Student: How does an antibody grip a helical surface that mixes greasy side chains with acidic and basic ones? The target is the serine/threonine-protein kinase RsbW from Actinomycetes.

Target sequence: MTDAVVIEHSLHACVDPDCLGKVHALVEQLWAESVDVAEIDRILFESAVLEIAGNIVQHSVSDQPILCNLTLRIYPTRLEAVFCDTAEEAAVDVESATMPDDLAESGRGLAMTKRALDQLSYQREGHVNCWRLSRTRTG

Starting Fv, numbered sequentially along each chain: VH: EVQLQQSGAELVRPGASVKLSCTASGFTISLSFIHWVKQRPEQGLEWIGRIIAAIDWTEYDPSFQGKATITADTSSNTAYLELSSLTSEDTAVYYCTRSTVRHYGAMDYWGQGTSVTVSS VL: DIQMTQSPASLSASVGETVTITCRASGNIYKYLAWYQQKQGKSPQLLVYNANKLADGVPSRFSGSGSGTQYSLKINSLQPEDFGSYYCQHVYLGSPATFGGGTKLEVK

A model of the two together, with the target as the first chain:
């Protein structure tokens, strides 16, 4: 049993309106190189990745340009995404899928996203926000 | 060929309930988001809600909360819309439609529509 | 929630003309915008997604453009089969779909 076989792609970008298109392209590249990720896993994982990316684009706050690093990984047993960004700390409660009042629409999408994943977490690590997404593969 | 086949026209009395069906062929409904859309005579399109059967997720526009119930049966590849406590305001054509991530959530295939007439 | 304002509500044009229909969002929708055509008595059909991408089988005389809050559908050299109603839609995977009010395109 090894989780060492990994297909990995990363994106480094400033957070801007074009960022969602770049995330889309990265995910499509990941699927083009995958070796048999089940279609349902691809659809649900991709939906989750785009929802989190959209939340970062729409709701991140900073007095400086916001940098984002997205890493996508395929393991034999799971799919993983890690977003890290340089925005100010987000006011989010992942367990209850709630956001501040001005982000209420995003909270509904966050609740759907939690249903698509086995793990969704947010942590502030130093001056960086990190989102971690994981979905166990069905095949 | 992708198709969404909806159930036939309904003529119902006020206060009754109706359950509309939408059967998919050419794709599996658990691999798509299935939406329901209302169109009243001579009016535009109103989104009712959606179901993502693979994760047992349903979501409604606030104006349809308590009016509409969306369900799916993945074994028959069929989605349903139930409308309760019908009034004349519910007289409309109801469409089921599909969206996927690959069209950025846009609705790429539509059923033929089901006419519901609520007569007093 | 995002409100979509579509204009004009109706438009008369002749075959061969070029027309433009516009859609304004109450806030930035990040190109999560689709266009649909609905002919009389028929279901809507997808024309454009992600603001500027044509759906399969849609003739190249259709084009979408825009960003931020302002979006347009342009139809070059109208054909007889292009008359009908057109709807814009804000649709994002994690949020309710919101349709514009529609534009009825009629033959002059």
């Amino acid at each position: 049993m090894t989780d060492a076989v990994v297909i990995e792609h990363s994106l480094h970008a400033c957070v801007d309106p074009d960022c969602l298109g770049k995330v889309h392209a990265l995910v499509e590249q990941l699927w083009a190189e995958s070796v048999d990720v089940a279609e349902i896993d691809r659809i649900l994982f991709e939906s989750a990745v785009l929802e989190i990316a959209g939340n970062i684009v729409q709701h991140s706050v900073s007095d400086q340009p916001i940098l984002c690093n997205l890493t996508l990984r395929i393991y034999p047993t799971r799919l993983e995404a890690v977003f890290c960004d340089t925005a100010e700390e987000a006011a989010v409660d992942v367990e209850s899928a709630t956001m501040p009042d001005d982000l209420a629409e995003s909270g509904r999408g966050l609740a759907m996203t939690k249903r698509a994943l086995d793990q969704l977490s947010y942590q502030r690590e130093g001056h960086v926000n990190c989102w971690r997404l994981s979905r166990t593969r069905t095949g | 060929e992708v198709q969404l086949q909806q159930s036939g026209a309904e003529l119902v009395r006020p206060g009754a309930s109706v359950k509309l069906s939408c059967t998919a062929s050419g794709f599996t409904i658990s691999l798509s988001f299935i939406h329901w859309v209302k169109q009243r005579p001579e009016q535009g399109l109103e989104w009712i809600g959606r179901i993502i059967a693979a994760i047992d997720w349903t979501e409604y526009d606030p104006s349809f909360q308590g009016k509409a119930t969306i369900t799916a049966d993945t074994s028959s590849n069929t989605a349903y819309l139930e409308l309760s406590s019908l009034t004349s305001e519910d007289t409309a054509v109801y469409y089921c439609t599909r969206s996927t991530v690959r069209h950025y959530g846009a609705m790429d295939y539509w059923g033929q529509g089901t006419s519901v007439t609520v007569s007093s | 929630d995002i409100q979509m304002t579509q204009s004009p509500a109706s438009l008369s044009a002749s075959v061969g003309e070029t027309v433009t229909i516009t859609c304004r969002a109450s806030g930035n929708i990040y190109k999560y915008l689709a266009w649909y055509q609905q002919k009389q008595g028929k279901s809507p059909q997808l024309l454009v997604y992600n603001a500027n991408k044509l759906a399969d089988g849609v003739p190249s005389r259709f084009s979408g453009s825009g960003s931020g809050t302002q979006y347009s559908l342009k139809i070059n050299s109208l054909q007889p089969e292009d008359f009908g109603s057109y709807y814009c839609q804000h649709v994002y995977l994690g949020s309710p779909a919101t349709f514009g009010g529609g534009t009825k395109l009629e033959v002059k």

Tutor: It must cover the nonpolar patches without burying unpartnered charges. Every structure and effect here comes from prediction, with no binding measured.

Student: The first round mutates the light chain: Y to R at position 92, L to Y at 93 and G to A at 94. L93 rests on target S47, while Y92 and G94 only graze the area around target E51.

Tutor: This ranks higher and becomes the running best. R92 forms a salt bridge with target E51 and hydrogen-bonds to its backbone and to Q58. Y93 hydrogen-bonds to target H24, and A94 meets E51, G109 and M112. Charge pairing and closer packing probably both help.

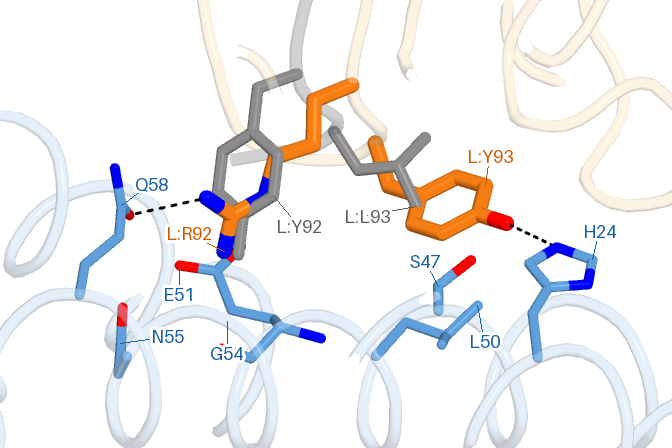
Light-chain Y to R at 92 and L to Y at 93 near target H24, E51 and Q58, with old side chains gray, new ones orange and target residues blue. In every panel, a dashed line is a polar contact in that particular model; the text counts only contacts that most of the models share.

Student: Next come heavy-chain I to L at 55 and Y to F at 104, with light-chain Y to F at 30 and R to L at 92. On the target, I55 touches L44 and R115, Y104 hydrogen-bonds to E28, Y30 covers L20, V57 and Q58, and R92 pairs with E51.

Tutor: It is predicted to bind far worse. L55 adds target A116, but F104 loses its hydrogen bond and L92 its salt bridge. Removing those polar partners is a plausible cause.

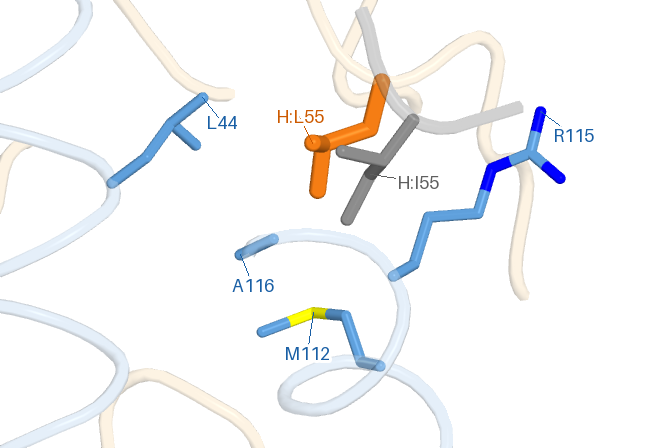
Heavy-chain I to L at 55 beside target L44, R115 and A116.

Student: What about light-chain Y to G at 30 and Y to D at 93? Y30 lies against target L20, V57 and Q58, and Y93 against H24, S47 and L50.

Tutor: The pair is predicted to be tolerated, leaving the running best in place. G30 makes little contact and D93 hydrogen-bonds to target S47, so neither ring seems essential.

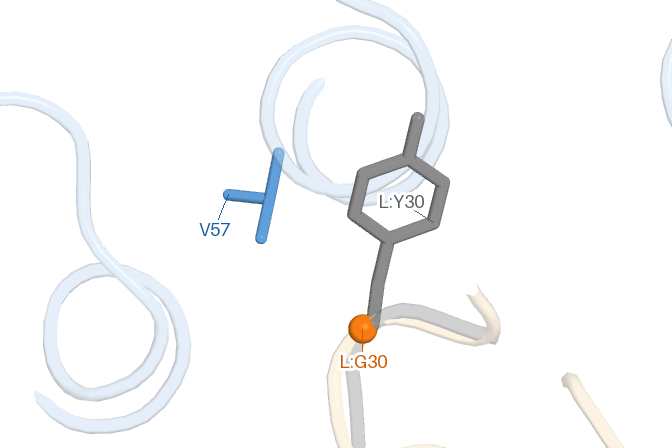
Light-chain Y to G at 30 near target V57, with the old binder laid onto the new pose.

Student: Now take heavy-chain I to L at 55, V to I at 101 and Y to K at 104, plus light-chain Y to R at 93. The old residues respectively touch target L44 and R115; I43 and E46; H24 and E28; and H24, S47 and L50.

Tutor: That ranks far lower, although K104 and R93 form salt bridges with target E28 and E51. R93 gives up the tyrosine's packing and may compete with light-chain R92, but the contacts don't settle the cause.

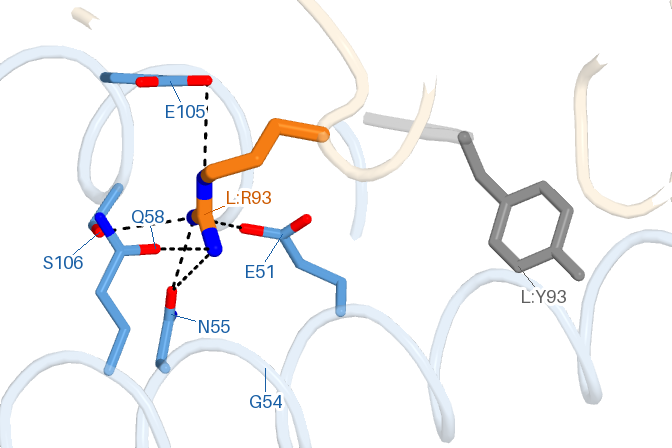
Light-chain Y to R at 93 near target E51, with the old binder laid onto the new pose.

Student: And heavy-chain I to P at 52 with light-chain R to M at 92? I52 touches target M112, and R92 bonds to E51 and Q58.

Tutor: These are predicted to be damaging. P52 still reaches M112, and M92 lies against target G54 and Q58. Methionine cannot replace arginine's charge or hydrogen bonds, which may explain the drop.

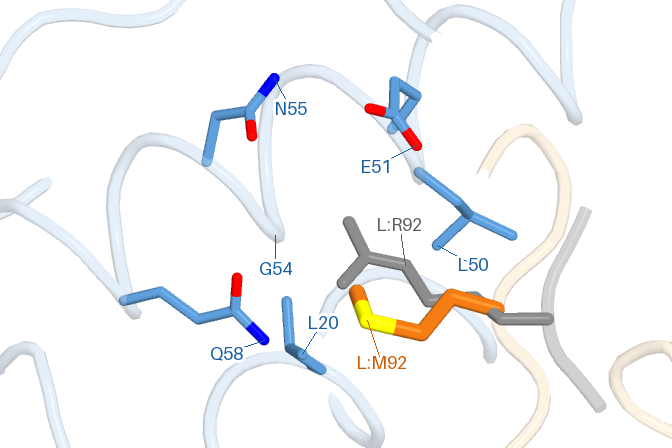
Light-chain R to M at 92 near target E51, G54 and Q58.

Student: The next round is all heavy-chain: L to I at 31, D to N at 56, V to S at 101 and Y to T at 104. On the target, L31 touches I40, D56 makes a backbone hydrogen bond with R115, V101 meets I43 and E46, and Y104 meets H24 and E28.

Tutor: It ranks lower. N56 keeps its bond, but I31 and S101 only skim the target, and T104 loses E28. Thinner packing is a likely cost.

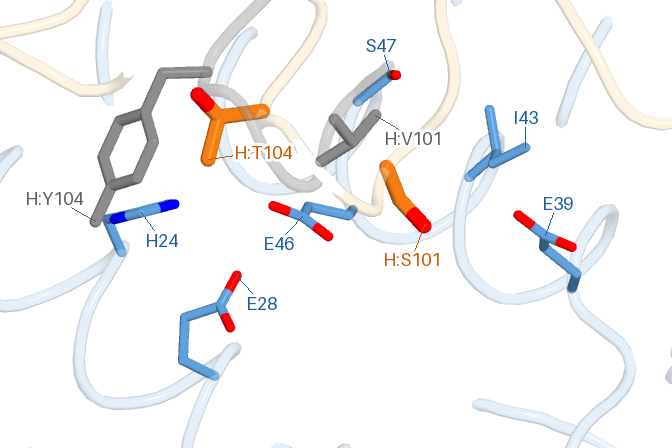
Heavy-chain V to S at 101 and Y to T at 104 near target I43, E46 and H24.

Student: How about heavy-chain Y to S at 104, with light-chain Y to F at 32 and A to M at 94? Y104 contacts target H24 and E28, Y32 brushes L20, H24 and L50, and A94 meets E51, G109 and M112.

Tutor: The ranking is about level, and the running best stays. S104 nearly loses contact, while F32 settles against H24 and L50 and M94 reaches target S47. Those gains may offset the missing ring.

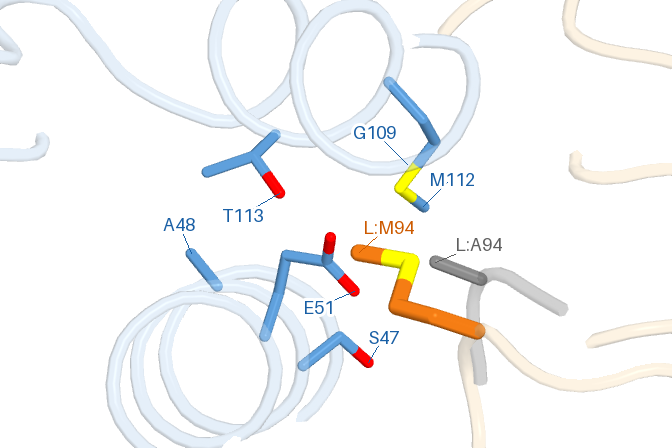
Light-chain A to M at 94 among target S47, E51 and M112.

Student: Then heavy-chain R to M at 50 and light-chain P to V at 96? R50 has no lasting target contact, and P96 grazes target E105 and R108.

Tutor: This is predicted to bind better and becomes the running best. M50 stays clear of the target, V96 leans on R108, and light-chain D1 no longer sits near the like-charged E105. Tighter packing and less repulsion may contribute.

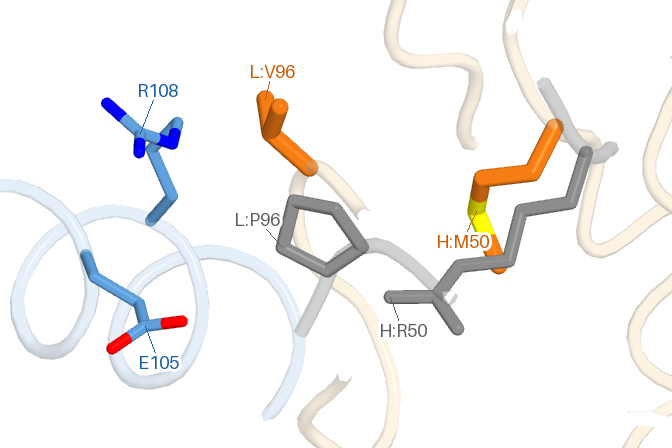
Light-chain P to V at 96 and heavy-chain R to M at 50, with target E105 and R108.

Student: Next are heavy-chain M to R at 50 and T to I at 58, with light-chain Y to H at 30. Only Y30 steadily contacts the target, resting on Q58 and hydrogen-bonding to its backbone.

Tutor: They rank lower. R50 and I58 stay off the target, and H30 touches V57 and Q58 without that bond. Heavy-chain L31 also loses target I43. No single cause stands out.

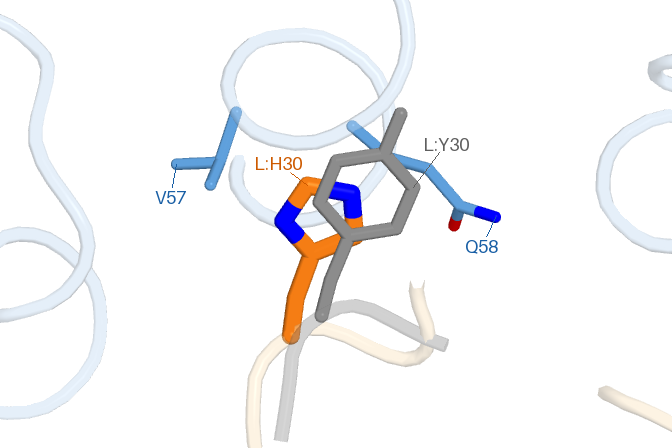
Light-chain Y to H at 30 beside target V57 and Q58.

Student: What of heavy-chain Y to G at 104 and light-chain Y to W at 30? Y104 lies on target H24, and Y30 bonds to Q58.

Tutor: The design is predicted to bind worse. G104 loses contact, and W30 covers target V57 and Q58 without the hydrogen bond. The larger ring apparently cannot make up for these losses.

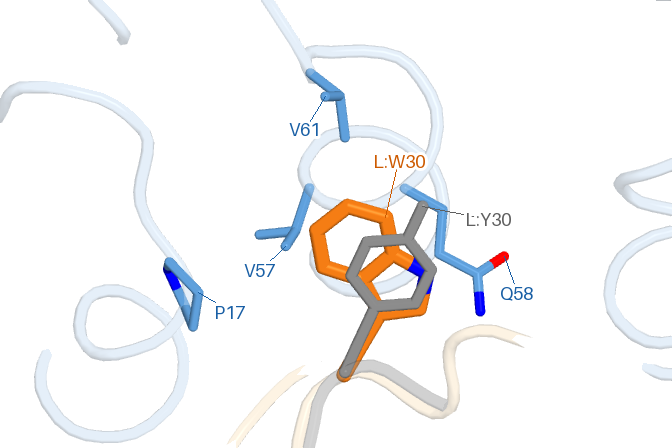
Light-chain Y to W at 30 near target P17, V57 and Q58.

Student: Now heavy-chain M to R at 50, I to L at 52 and A to L at 53, with light-chain Y to H at 30. I52 touches target M112 and Y30 bonds to Q58; the others make no stable contact.

Tutor: The combination is predicted to be advantageous and is the new running best. L52 only brushes target L44, R50 and L53 stay clear, and H30 rests on Q58. Elsewhere, heavy-chain F33 gains target M112 and light-chain Y93 hydrogen-bonds to S47. Since R50 and H30 also appeared in a lower-ranked design, the leucines may help indirectly by shaping their loop.

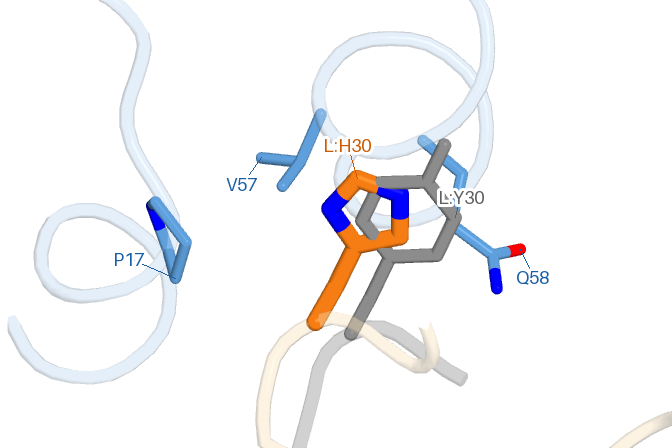
Light-chain Y to H at 30 near target P17, V57 and Q58.

Student: Consider heavy-chain F to A at 33, A to G at 54 and Y to F at 104, with light-chain S to P at 95. On the target, F33 covers M112, A54 grazes I40, Y104 covers L20 and H24, and S95 meets E105.

Tutor: It ranks far lower. The model cannot place the binder reliably, so no new contacts can explain the result.

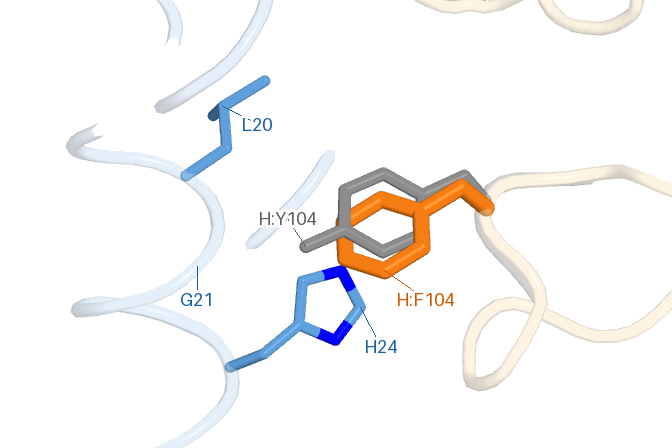
Heavy-chain Y to F at 104 near target L20 and H24, with the variant laid onto the earlier pose.

Student: And heavy-chain L to S at 52 and D to Q at 56, with light-chain H to N at 30 and R to H at 92? L52 brushes target L44, D56 bonds to R115, H30 touches Q58, and R92 bonds to E51, N55 and Q58.

Tutor: This is predicted to be damaging. Q56 and N30 keep their partners, S52 loses contact, and H92 merely skims target E51 and E105. Histidine, shorter and mostly neutral, probably cannot sustain arginine's network.

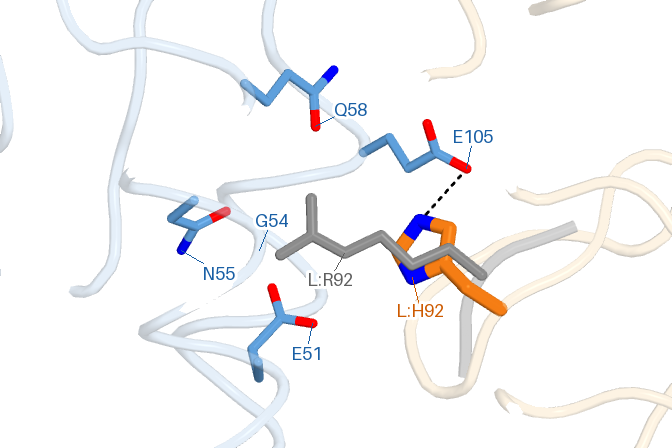
Light-chain R to H at 92 near target E51, N55 and Q58.

Student: What about heavy-chain L to R at 31 and Y to N at 104? L31 lies against target E39, I40 and I43, and Y104 against L20 and H24.

Tutor: The pair is predicted to bind far worse. R31 forms a salt bridge with E39 but leaves I43, and N104 loses contact. The new charge pair seemingly cannot repay the lost nonpolar cover.

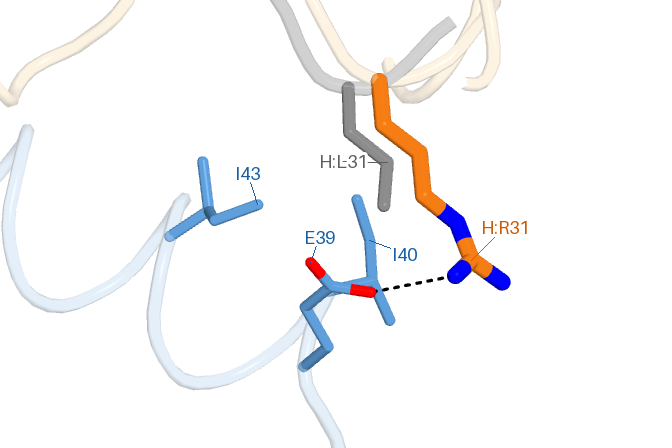
Heavy-chain L to R at 31 beside target E39, I40 and I43.

Student: Which design is best overall?

Tutor: The one from round eleven, which ranks far higher than the start and has a confidently predicted interface. It carries heavy-chain L52 and L53, and light-chain H30, R92, Y93, A94 and V96.

Its sequence: VH: EVQLQQSGAELVRPGASVKLSCTASGFTISLSFIHWVKQRPEQGLEWIGRILLAIDWTEYDPSFQGKATITADTSSNTAYLELSSLTSEDTAVYYCTRSTVRHYGAMDYWGQGTSVTVSS VL: DIQMTQSPASLSASVGETVTITCRASGNIHKYLAWYQQKQGKSPQLLVYNANKLADGVPSRFSGSGSGTQYSLKINSLQPEDFGSYYCQHVRYASVATFGGGTKLEVK

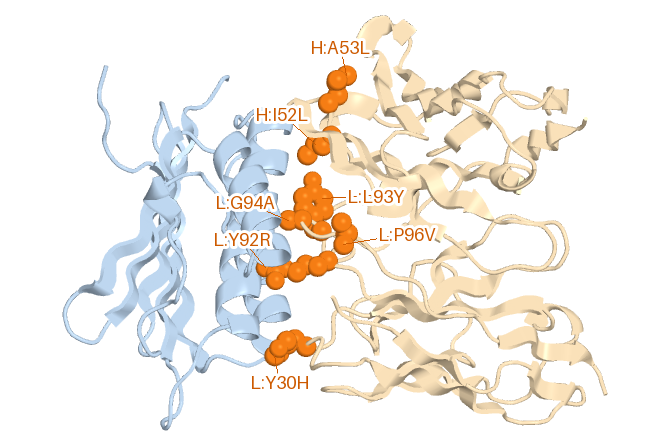
The final complex, with the target pale blue, the binder pale orange and side chains differing from the start as orange spheres.

Student: So what does this target want?

Tutor: The predictions favor arginine at light-chain 92, facing target E51, N55 and Q58. Every design replacing it ranks lower, though always alongside other mutations. They also favor nonpolar cover: heavy-chain L31 on target I40 and I43, V101 on L50, and F33, I55 and W57 around M112, joined by light-chain Y93 and A94. At the edges, heavy-chain E59 and light-chain K31 complement target R108 and D18.

Tyrosine is the safest choice at heavy-chain 104, over target L20 and H24, although serine is tolerated in one combination. Light-chain 30 appears more forgiving. The predictions argue against removing the charge facing E51, or trading established packing for extra salt bridges.